# Designing a minibinder against a CHAT domain-containing protein

The target is a CHAT domain-containing protein from Methanosarcinales, possibly a single domain of it.

Target sequence: MPLANGVHILECIPKKEKLGEGATLYNFLKIFLEKDRLRIENIKGKEDFFDKLNDNNFKVVHISCHGYEGDEDGKFYIGGFPDEQVICSDEFFESDHLKGRGVIITGCKLGRAGFAKEFLERTKASSLIAPMKDIESFDVAAWCTIFYHHLFTKSGNFRDSYNYMVENFPFQGSMKWWRWKNK

Starting minibinder, 64 residues: MNKADKLLIELLELIVMYESGEMSAEEFIKELRKIKKKAPDIFPNLDEFIEDIEEEDKKRKKRR

Predicted complex (target, then binder):
């Protein structure tokens, strides 16, 4: 899948928490990627998240967030917003500008089937990469740094860059790649 | 890990240290120039990035 036009970073975690990787990745990416191929938004809350998501024109979308497991329903949620709202996978739609796009979500455990399968079914995103378990903020930033450098300077596709990461960095291997398949 | 990937991680660590305040703008720029010297072709926008940091640092000092 050609993902050459750029990346839109949605940073859901407030800067004061120092746990979000979005600003760090933005600063890193602009060292080798043209400025008109990068966009970052600091997300104020759930409504703002969807407003900014639906204003996306880039083939790669990076969602920097926390992942939460629901106490009573066993579902996994995107969170970390200043407004303390959460987003379940069933709140996404095909019209949310993710169809055919490569998506990276950094919230812990959002790479598990309970979130990832429904997310892809609803959005028709081509790919989702997300953690299978809890992951430290620096470790996810490091993984994404190497992944994005390979993606934008070598392969141009999620498959080859993900395989590069698996082959060369097995010790950072909580990130799971999901591909949308028509039924 | 190959040489280029090691430099990517070194660069990430520097960015984190600068953003946290553990490293001054002057120290950060010095380290960025060392990375440029090691691999001048890997980071095509590094000079522009350094200039942006210099401009930001000047604005901060002017307001003091």
């Amino acid at each position: 899948m050609p993902l050459a036009n750029g990346v839109h970073i949605l940073e859901c975690i407030p800067k004061k928490e120092k746990l979000g990787e979005g600003a760090t990745l933005y600063n890193f990416l602009k060292i080798f990627l043209e400025k008109d191929r990068l966009r970052i938004e600091n997300i104020k809350g759930k409504e703002d998240f969807f407003d900014k998501l639906n204003d996306n024109n880039f083939k790669v979308v990076h969602i920097s967030c926390h992942g939460y497991e629901g106490d009573e329903d066993g579902k996994f949620y995107i969170g970390g917003f200043p407004d303390e709202q959460v987003i379940c996978s069933d709140e996404f739609f095909e019209s949310d500008h993710l169809k055919g796009r490569g998506v990276i979500i950094t919230g812990c455990k959002l790479g598990r089937a309970g979130f990832a399968k429904e997310f892809l079914e609803r959005t028709k995103a081509s790919s989702l990469i997300a953690p299978m378990k809890d992951i430290e903020s620096f470790d996810v930033a490091a993984w994404c740094t190497i992944f994005y450098h390979h993606l934008f300077t070598k392969s141009g596709n999620f498959r080859d860059s993900y395989n590069y990461m698996v082959e060369n960095f097995p010790f950072q291997g909580s990130m799971k790649w999901w591909r949308w398949k028509n039924k | 890990m190959n040489k280029a990937d090691k430099l990517l991680i070194e660069l990430l660590e520097l960015i984190v240290m600068y953003e946290s305040g553990e490293m001054s703008a002057e120290e950060f720029i010095k380290e960025l120039r060392k990375i440029k010297k090691k691999a001048p072709d890997i980071f095509p926008n590094l000079d522009e990035f350094i200039e942006d940091i210099e401009e930001e640092d000047k604005k901060r000092k002017k307001r003091r």

The site is mostly helical and lies mainly along target Ala23 to Lys35 and Phe138 to Phe169. All structures and outcomes here come from computation, with nothing measured in a laboratory. Each variant mutates the best binder so far, called the template, and is compared with it.

## Variant 1

Q: Binder Ile15 rests against target Thr24, Asn27 and Phe28, and binder Leu46 against target Ile31. Would mutating isoleucine 15 to glutamate and leucine 46 to isoleucine give a firmer hold?

A: No, the predicted hold is far weaker. Binder Glu15 hydrogen-bonds to Asn27 and keeps Phe28 but loses Thr24, while position 46 still meets Ile31. Burying a charge beside an aromatic ring is the likely cost.

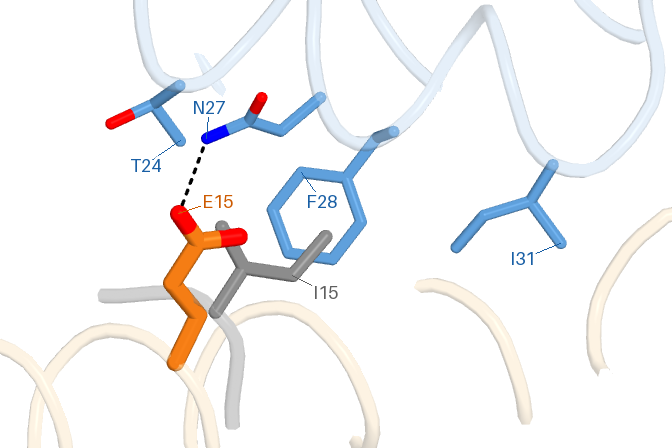
Isoleucine 15 to glutamate, with the old side chain gray, the new one orange, and target Thr24, Asn27, Phe28 and Ile31 blue. Dashes in these pictures mark polar contacts in a single prediction; the text goes by what most predictions agree on, which may be fewer bonds.

## Variant 2

Q: Binder Leu8 touches target Phe28, Ile146 and His149. Binder Leu46 and Phe49 share target Ile31, with Phe49 also reaching Asn27 and Lys30. Does mutating leucine 8 to tyrosine, leucine 46 to tyrosine and phenylalanine 49 to glycine enhance affinity?

A: No, predicted affinity is greatly diminished. The binder cannot be placed reliably, so contacts offer no explanation. The tyrosines may crowd the interface, and glycine may destabilize its helix.

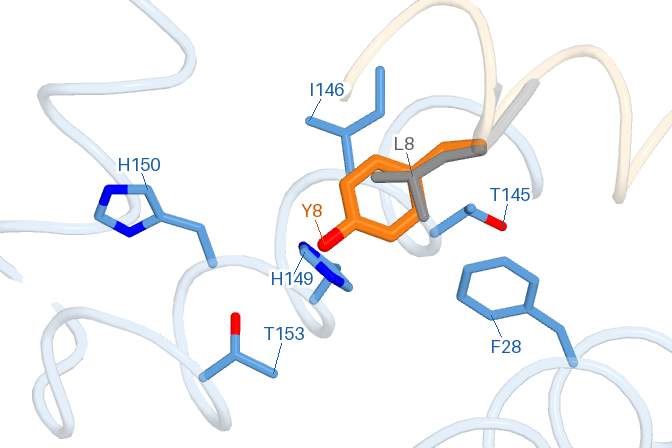
Leucine 8 to tyrosine, overlaid on the template's pose, near target Phe28, Ile146 and His149.

## Variant 3

Q: Binder Ser20 has no lasting target contact, while binder Asp52 forms a salt bridge with target Lys35. How does binding shift on mutating serine 20 to glutamine and aspartate 52 to glutamate?

A: It is predicted to strengthen, and this variant becomes the template. Binder Glu52 pairs with both target Lys30 and Lys35, while position 20 stays uninvolved. Glutamate's extra reach probably helps, though neither mutation is tested alone.

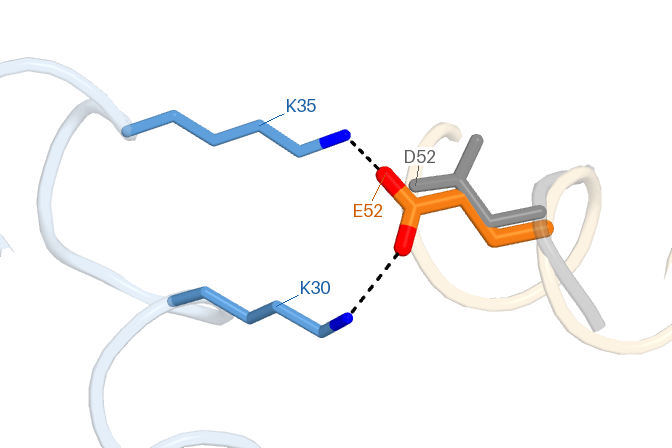
Aspartate 52 to glutamate, with target Lys30 and Lys35.

## Variant 4

Q: Binder Leu8 contacts target Phe28, Ile146 and His149. In a binder loop, Asn45 hydrogen-bonds to the backbone of target Lys30, Ile31 and Leu33. True or false: mutating leucine 8 to asparagine and asparagine 45 to histidine weakens binding?

A: True, modelled binding weakens. Binder Asn8 loses Ile146. Binder His45 keeps the backbone bond to Ile31 and lies against target Ile31, Phe32 and Leu33, but gives up the other hydrogen bonds. The added packing apparently fails to cover these losses.

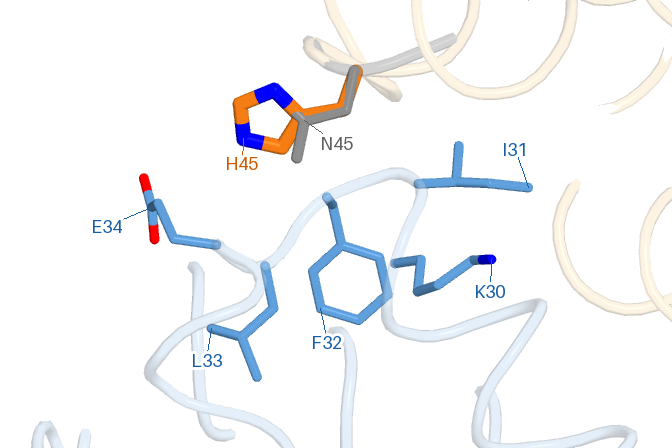
Asparagine 45 to histidine, beside target Lys30 through Glu34.

## Variant 5

Q: Binder Leu8 sits among target Phe28, Ile146 and His149, and binder Leu46 meets target Ile31. A colleague expects poorer binding from mutating leucine 8 to isoleucine and leucine 46 to isoleucine. Do you agree?

A: No, predicted binding is comparable, and the template stays. Both positions keep their partners, and binder Ile8 and Leu12 add target Thr145. These sites seem to tolerate a differently branched hydrophobic residue of equal size.

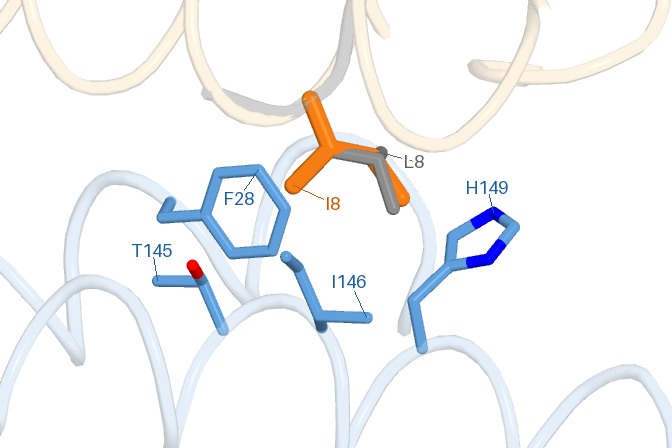
Leucine 8 to isoleucine, among target Phe28, Thr145, Ile146 and His149.

## Variant 6

Q: Binder Ile9 covers target Ala142 and Ile146, and binder Leu12 covers target Phe138, Ala141 and Ala142. Would mutating isoleucine 9 to valine and leucine 12 to isoleucine give a better binder?

A: No, it is predicted to be much worse. Binder Val9 only grazes Ile146, and binder Ile12 keeps Phe138 but shifts toward target Thr24, Phe28 and Thr145. Neither now covers the alanines, suggesting that this shallow surface needs both reach and a matching shape.

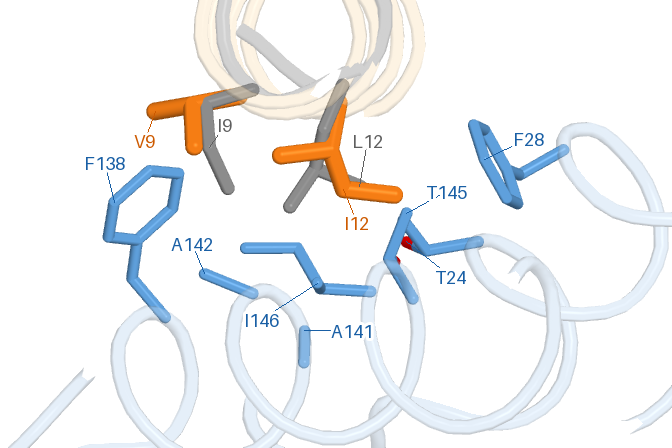
Leucine 12 to isoleucine and isoleucine 9 to valine, near target Phe138, Ala141, Ala142 and Ile146.

## Variant 7

Q: Binder Glu48 pairs with target Lys35, and binder Glu52 with target Lys30 and Lys35. Would mutating glutamate 48 to aspartate and glutamate 52 to arginine tighten the grip?

A: No, the computed grip is far looser. Binder Asp48 makes no persistent contact, and binder Arg52 puts a positive charge near Lys30. Lost salt bridges and added repulsion probably act together.

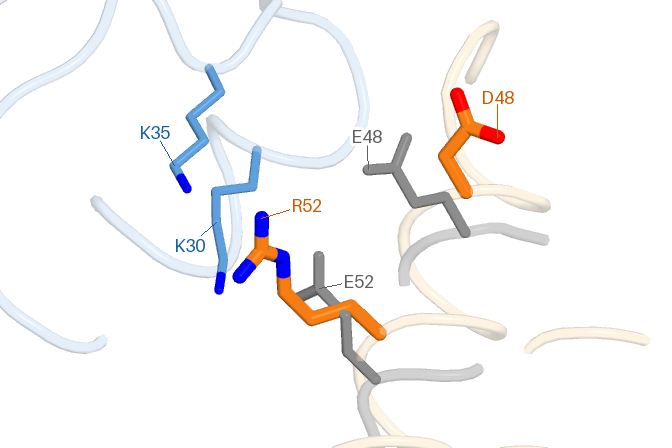
Glutamate 52 to arginine and glutamate 48 to aspartate, with target Lys30 and Lys35.

## Variant 8

Q: Binder Leu8 and Asn45 have the contacts described before variant 4's mutations, and binder Phe49 leans on target Lys30 and Ile31. Does combining leucine 8 to asparagine, asparagine 45 to histidine and phenylalanine 49 to tyrosine enhance affinity?

A: No, predicted affinity is diminished. Positions 8 and 45 behave as in variant 4, and binder Tyr49 keeps the same partners. Its added hydroxyl appears to offer no compensation.

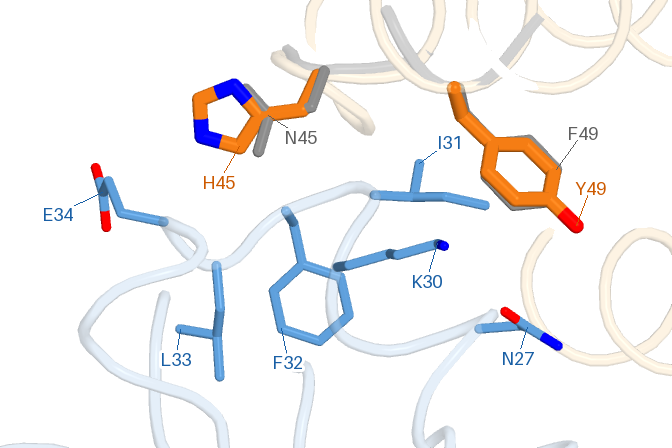
Asparagine 45 to histidine and phenylalanine 49 to tyrosine, near target Asn27 and Lys30 through Glu34.

## Variant 9

Q: Binder Asn2 hydrogen-bonds to target Tyr164, and binder Glu19 to target Thr24 and Asn27. How does binding respond to mutating asparagine 2 to isoleucine and glutamate 19 to tryptophan?

A: It is expected to weaken sharply. Binder Ile2 merely brushes Tyr164, and binder Trp19 settles against target Leu19 and Ala23. Hydrophobic contact seems a poor substitute for the hydrogen bonds lost at both positions.

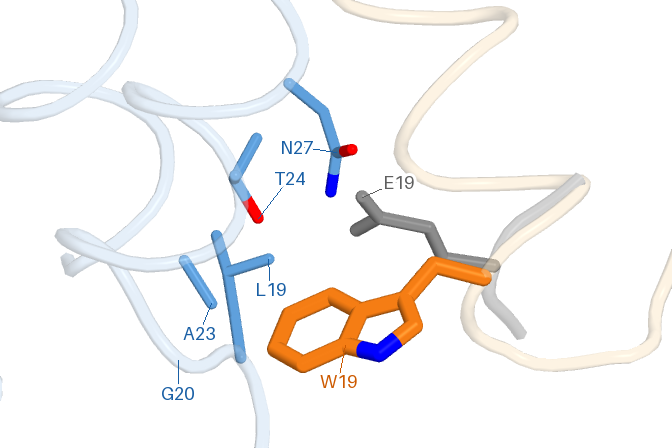
Glutamate 19 to tryptophan, near target Leu19, Ala23, Thr24 and Asn27.

## Variant 10

Q: Binder Phe43 touches target Ile31, and binder Glu48 pairs with target Lys35. True or false: mutating phenylalanine 43 to leucine and glutamate 48 to tryptophan weakens binding?

A: False, predicted binding hardly moves, so neither mutation is kept. Binder Leu43 still meets Ile31, binder Trp48 lies along target Lys30 and Lys35, and the backbone of binder Ile42 gains a hydrogen bond to target His149. These contacts may offset the lost salt bridge.

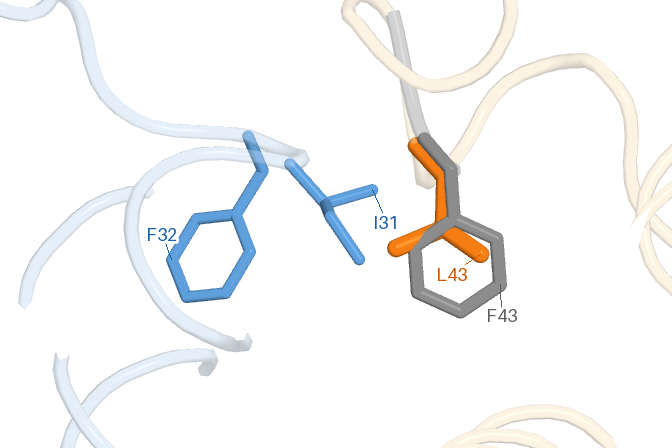
Phenylalanine 43 to leucine, beside target Ile31 and Phe32.

## Variant 11

Q: Binder Glu19 hydrogen-bonds to target Thr24 and Asn27, while binder Glu52 bridges target Lys30 and Lys35. Does mutating glutamate 19 to arginine and glutamate 52 to aspartate impair binding, as a colleague suggests?

A: Yes, modelled binding is far poorer. Binder Arg19 keeps a bond to Thr24 and touches target Ala23 but loses Asn27, and binder Asp52 reaches only Lys35. Both losses plausibly contribute.

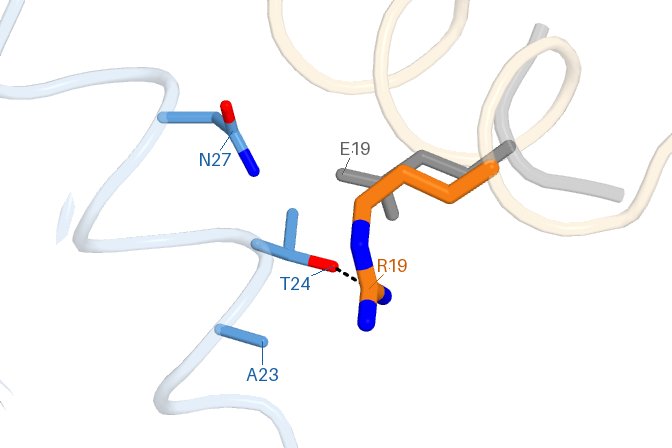
Glutamate 19 to arginine, with target Ala23, Thr24 and Asn27.

## Variant 12

Q: Binder Leu8 contacts target Phe28, Ile146 and His149, binder Ile42 skims target Phe32 and His149, and binder Asn45 bonds to the target backbone. Would mutating leucine 8 to asparagine, isoleucine 42 to tyrosine and asparagine 45 to histidine give a better binder?

A: Yes, it is predicted to be better, and all three mutations enter the template. Binder Tyr42 and Asn8 both touch and hydrogen-bond to His149, while binder His45 spans target Ile31 through Glu34. Only Tyr42 distinguishes this from variant 4, so it earns the credit in this background, perhaps by organizing a polar network around His149.

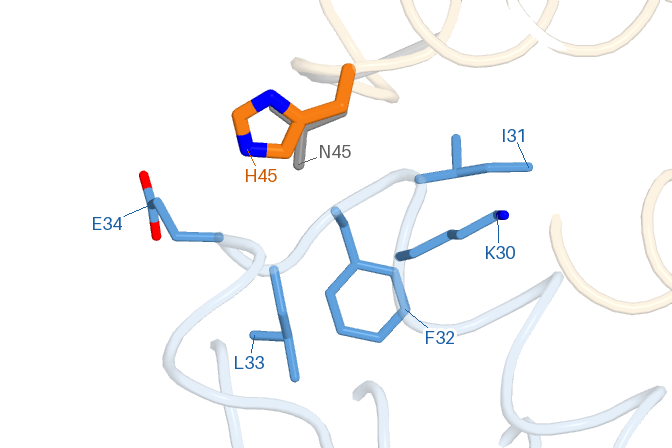
Asparagine 45 to histidine, alongside target Lys30 through Glu34.

## Variant 13

Q: Binder Asn2 bonds to target Tyr164, binder Leu12 covers target Phe138, Ala141 and Ala142, and binder Glu52 now pairs with target Lys30. Would mutating asparagine 2 to glutamine, leucine 12 to alanine and glutamate 52 to proline give a firmer hold?

A: No, the predicted hold is much weaker. Positions 2 and 52 disengage, and binder Ala12 touches only target Thr145. Lost packing, lost polar contacts and a proline within a helix could each contribute.

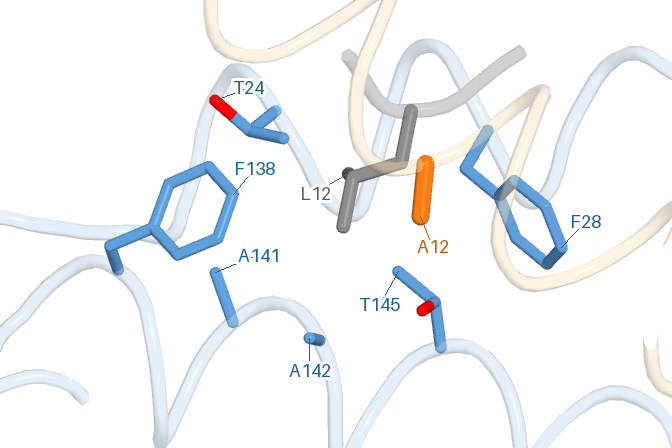
Leucine 12 to alanine, near target Phe138, Ala141, Ala142 and Thr145.

## Variant 14

Q: Binder Ile9 meets target Ala142 and Ile146, while binder Glu13 and Phe43 meet target Phe138 and Ile31, respectively. Does mutating isoleucine 9 to tyrosine, glutamate 13 to lysine and phenylalanine 43 to isoleucine enhance affinity?

A: No, computed affinity falls steeply. Position 43 retains Ile31, but binder Tyr9 loses Ile146, binder Lys13 leaves Phe138, and binder Tyr42 loses its hydrogen bond to target His149. One possible cause is that tyrosine is too bulky at position 9.

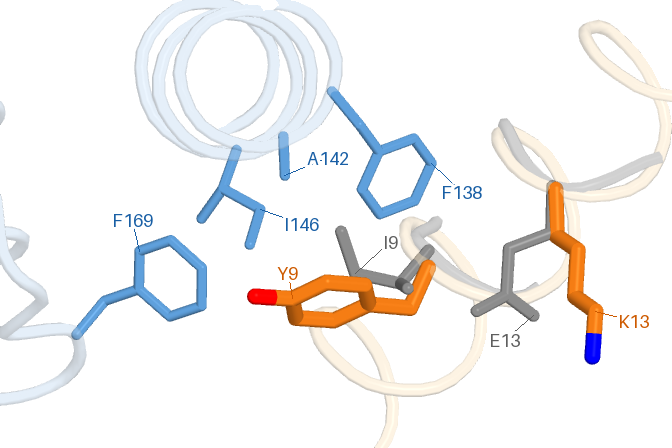
Isoleucine 9 to tyrosine and glutamate 13 to lysine, near target Phe138, Ala142 and Ile146.

## Variant 15

Q: Binder Ala4 has no regular target partner, and binder Ile9 rests on target Ala142 and Ile146. How does binding shift on mutating alanine 4 to aspartate and isoleucine 9 to leucine?

A: It is predicted to strengthen, and both mutations are kept. Binder Asp4 forms a salt bridge with target Lys154, while binder Leu9 preserves both hydrophobic contacts. The new charge pair is a plausible cause, though leucine may also fit better.

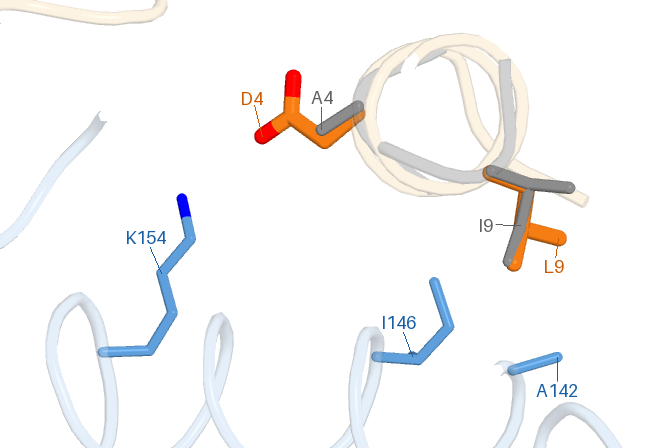
Isoleucine 9 to leucine and alanine 4 to aspartate, with target Ala142, Ile146 and Lys154.

## What the predictions favor

Variant 15 is the best design overall, with a confidently modelled interface and far better predicted binding than the start. It carries the new residues Asp4, Asn8, Leu9, Gln20, Tyr42, His45 and Glu52.

Final sequence: MNKDDKLNLELLELIVMYEQGEMSAEEFIKELRKIKKKAPDYFPHLDEFIEEIEEEDKKRKKRR

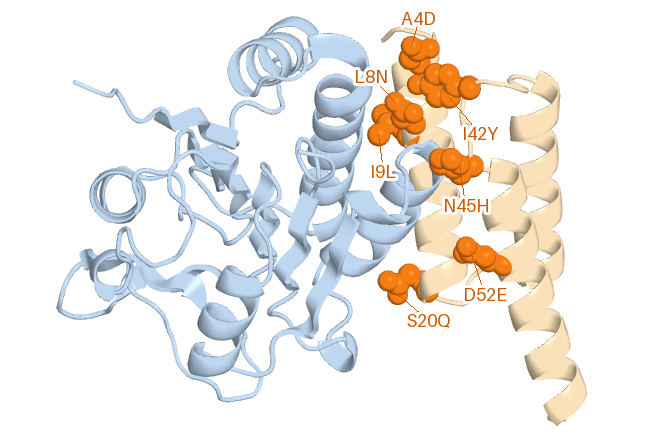
The final complex, with the target pale blue, the binder pale orange and the side chains that differ from the start as orange spheres.

The predictions favor an aliphatic face on the binder's first helix, with Leu9 and Leu12 covering the target from Phe138 to Ile146, and binder Leu11 and Ile15 against target Phe28. Hydrophobic binder residues at 43, 46 and 49 gather around target Ile31. Binder position 8 accepts leucine or isoleucine, while Asn8 with His45 is favored only when binder Tyr42 also engages target His149.

Around this core, the predictions favor acids at binder positions 4 and 52 facing target lysines, binder Glu19 bonding to target Thr24 and Asn27, and binder Asn2 and Asp5 bonding to target Tyr164.

They disfavor charge at binder position 15, smaller side chains at 9 or 12, tyrosine at 8 or 9, arginine at 19 or 52, and glycine or proline in the third helix. Because these mutations come in groups, each warning remains an inference.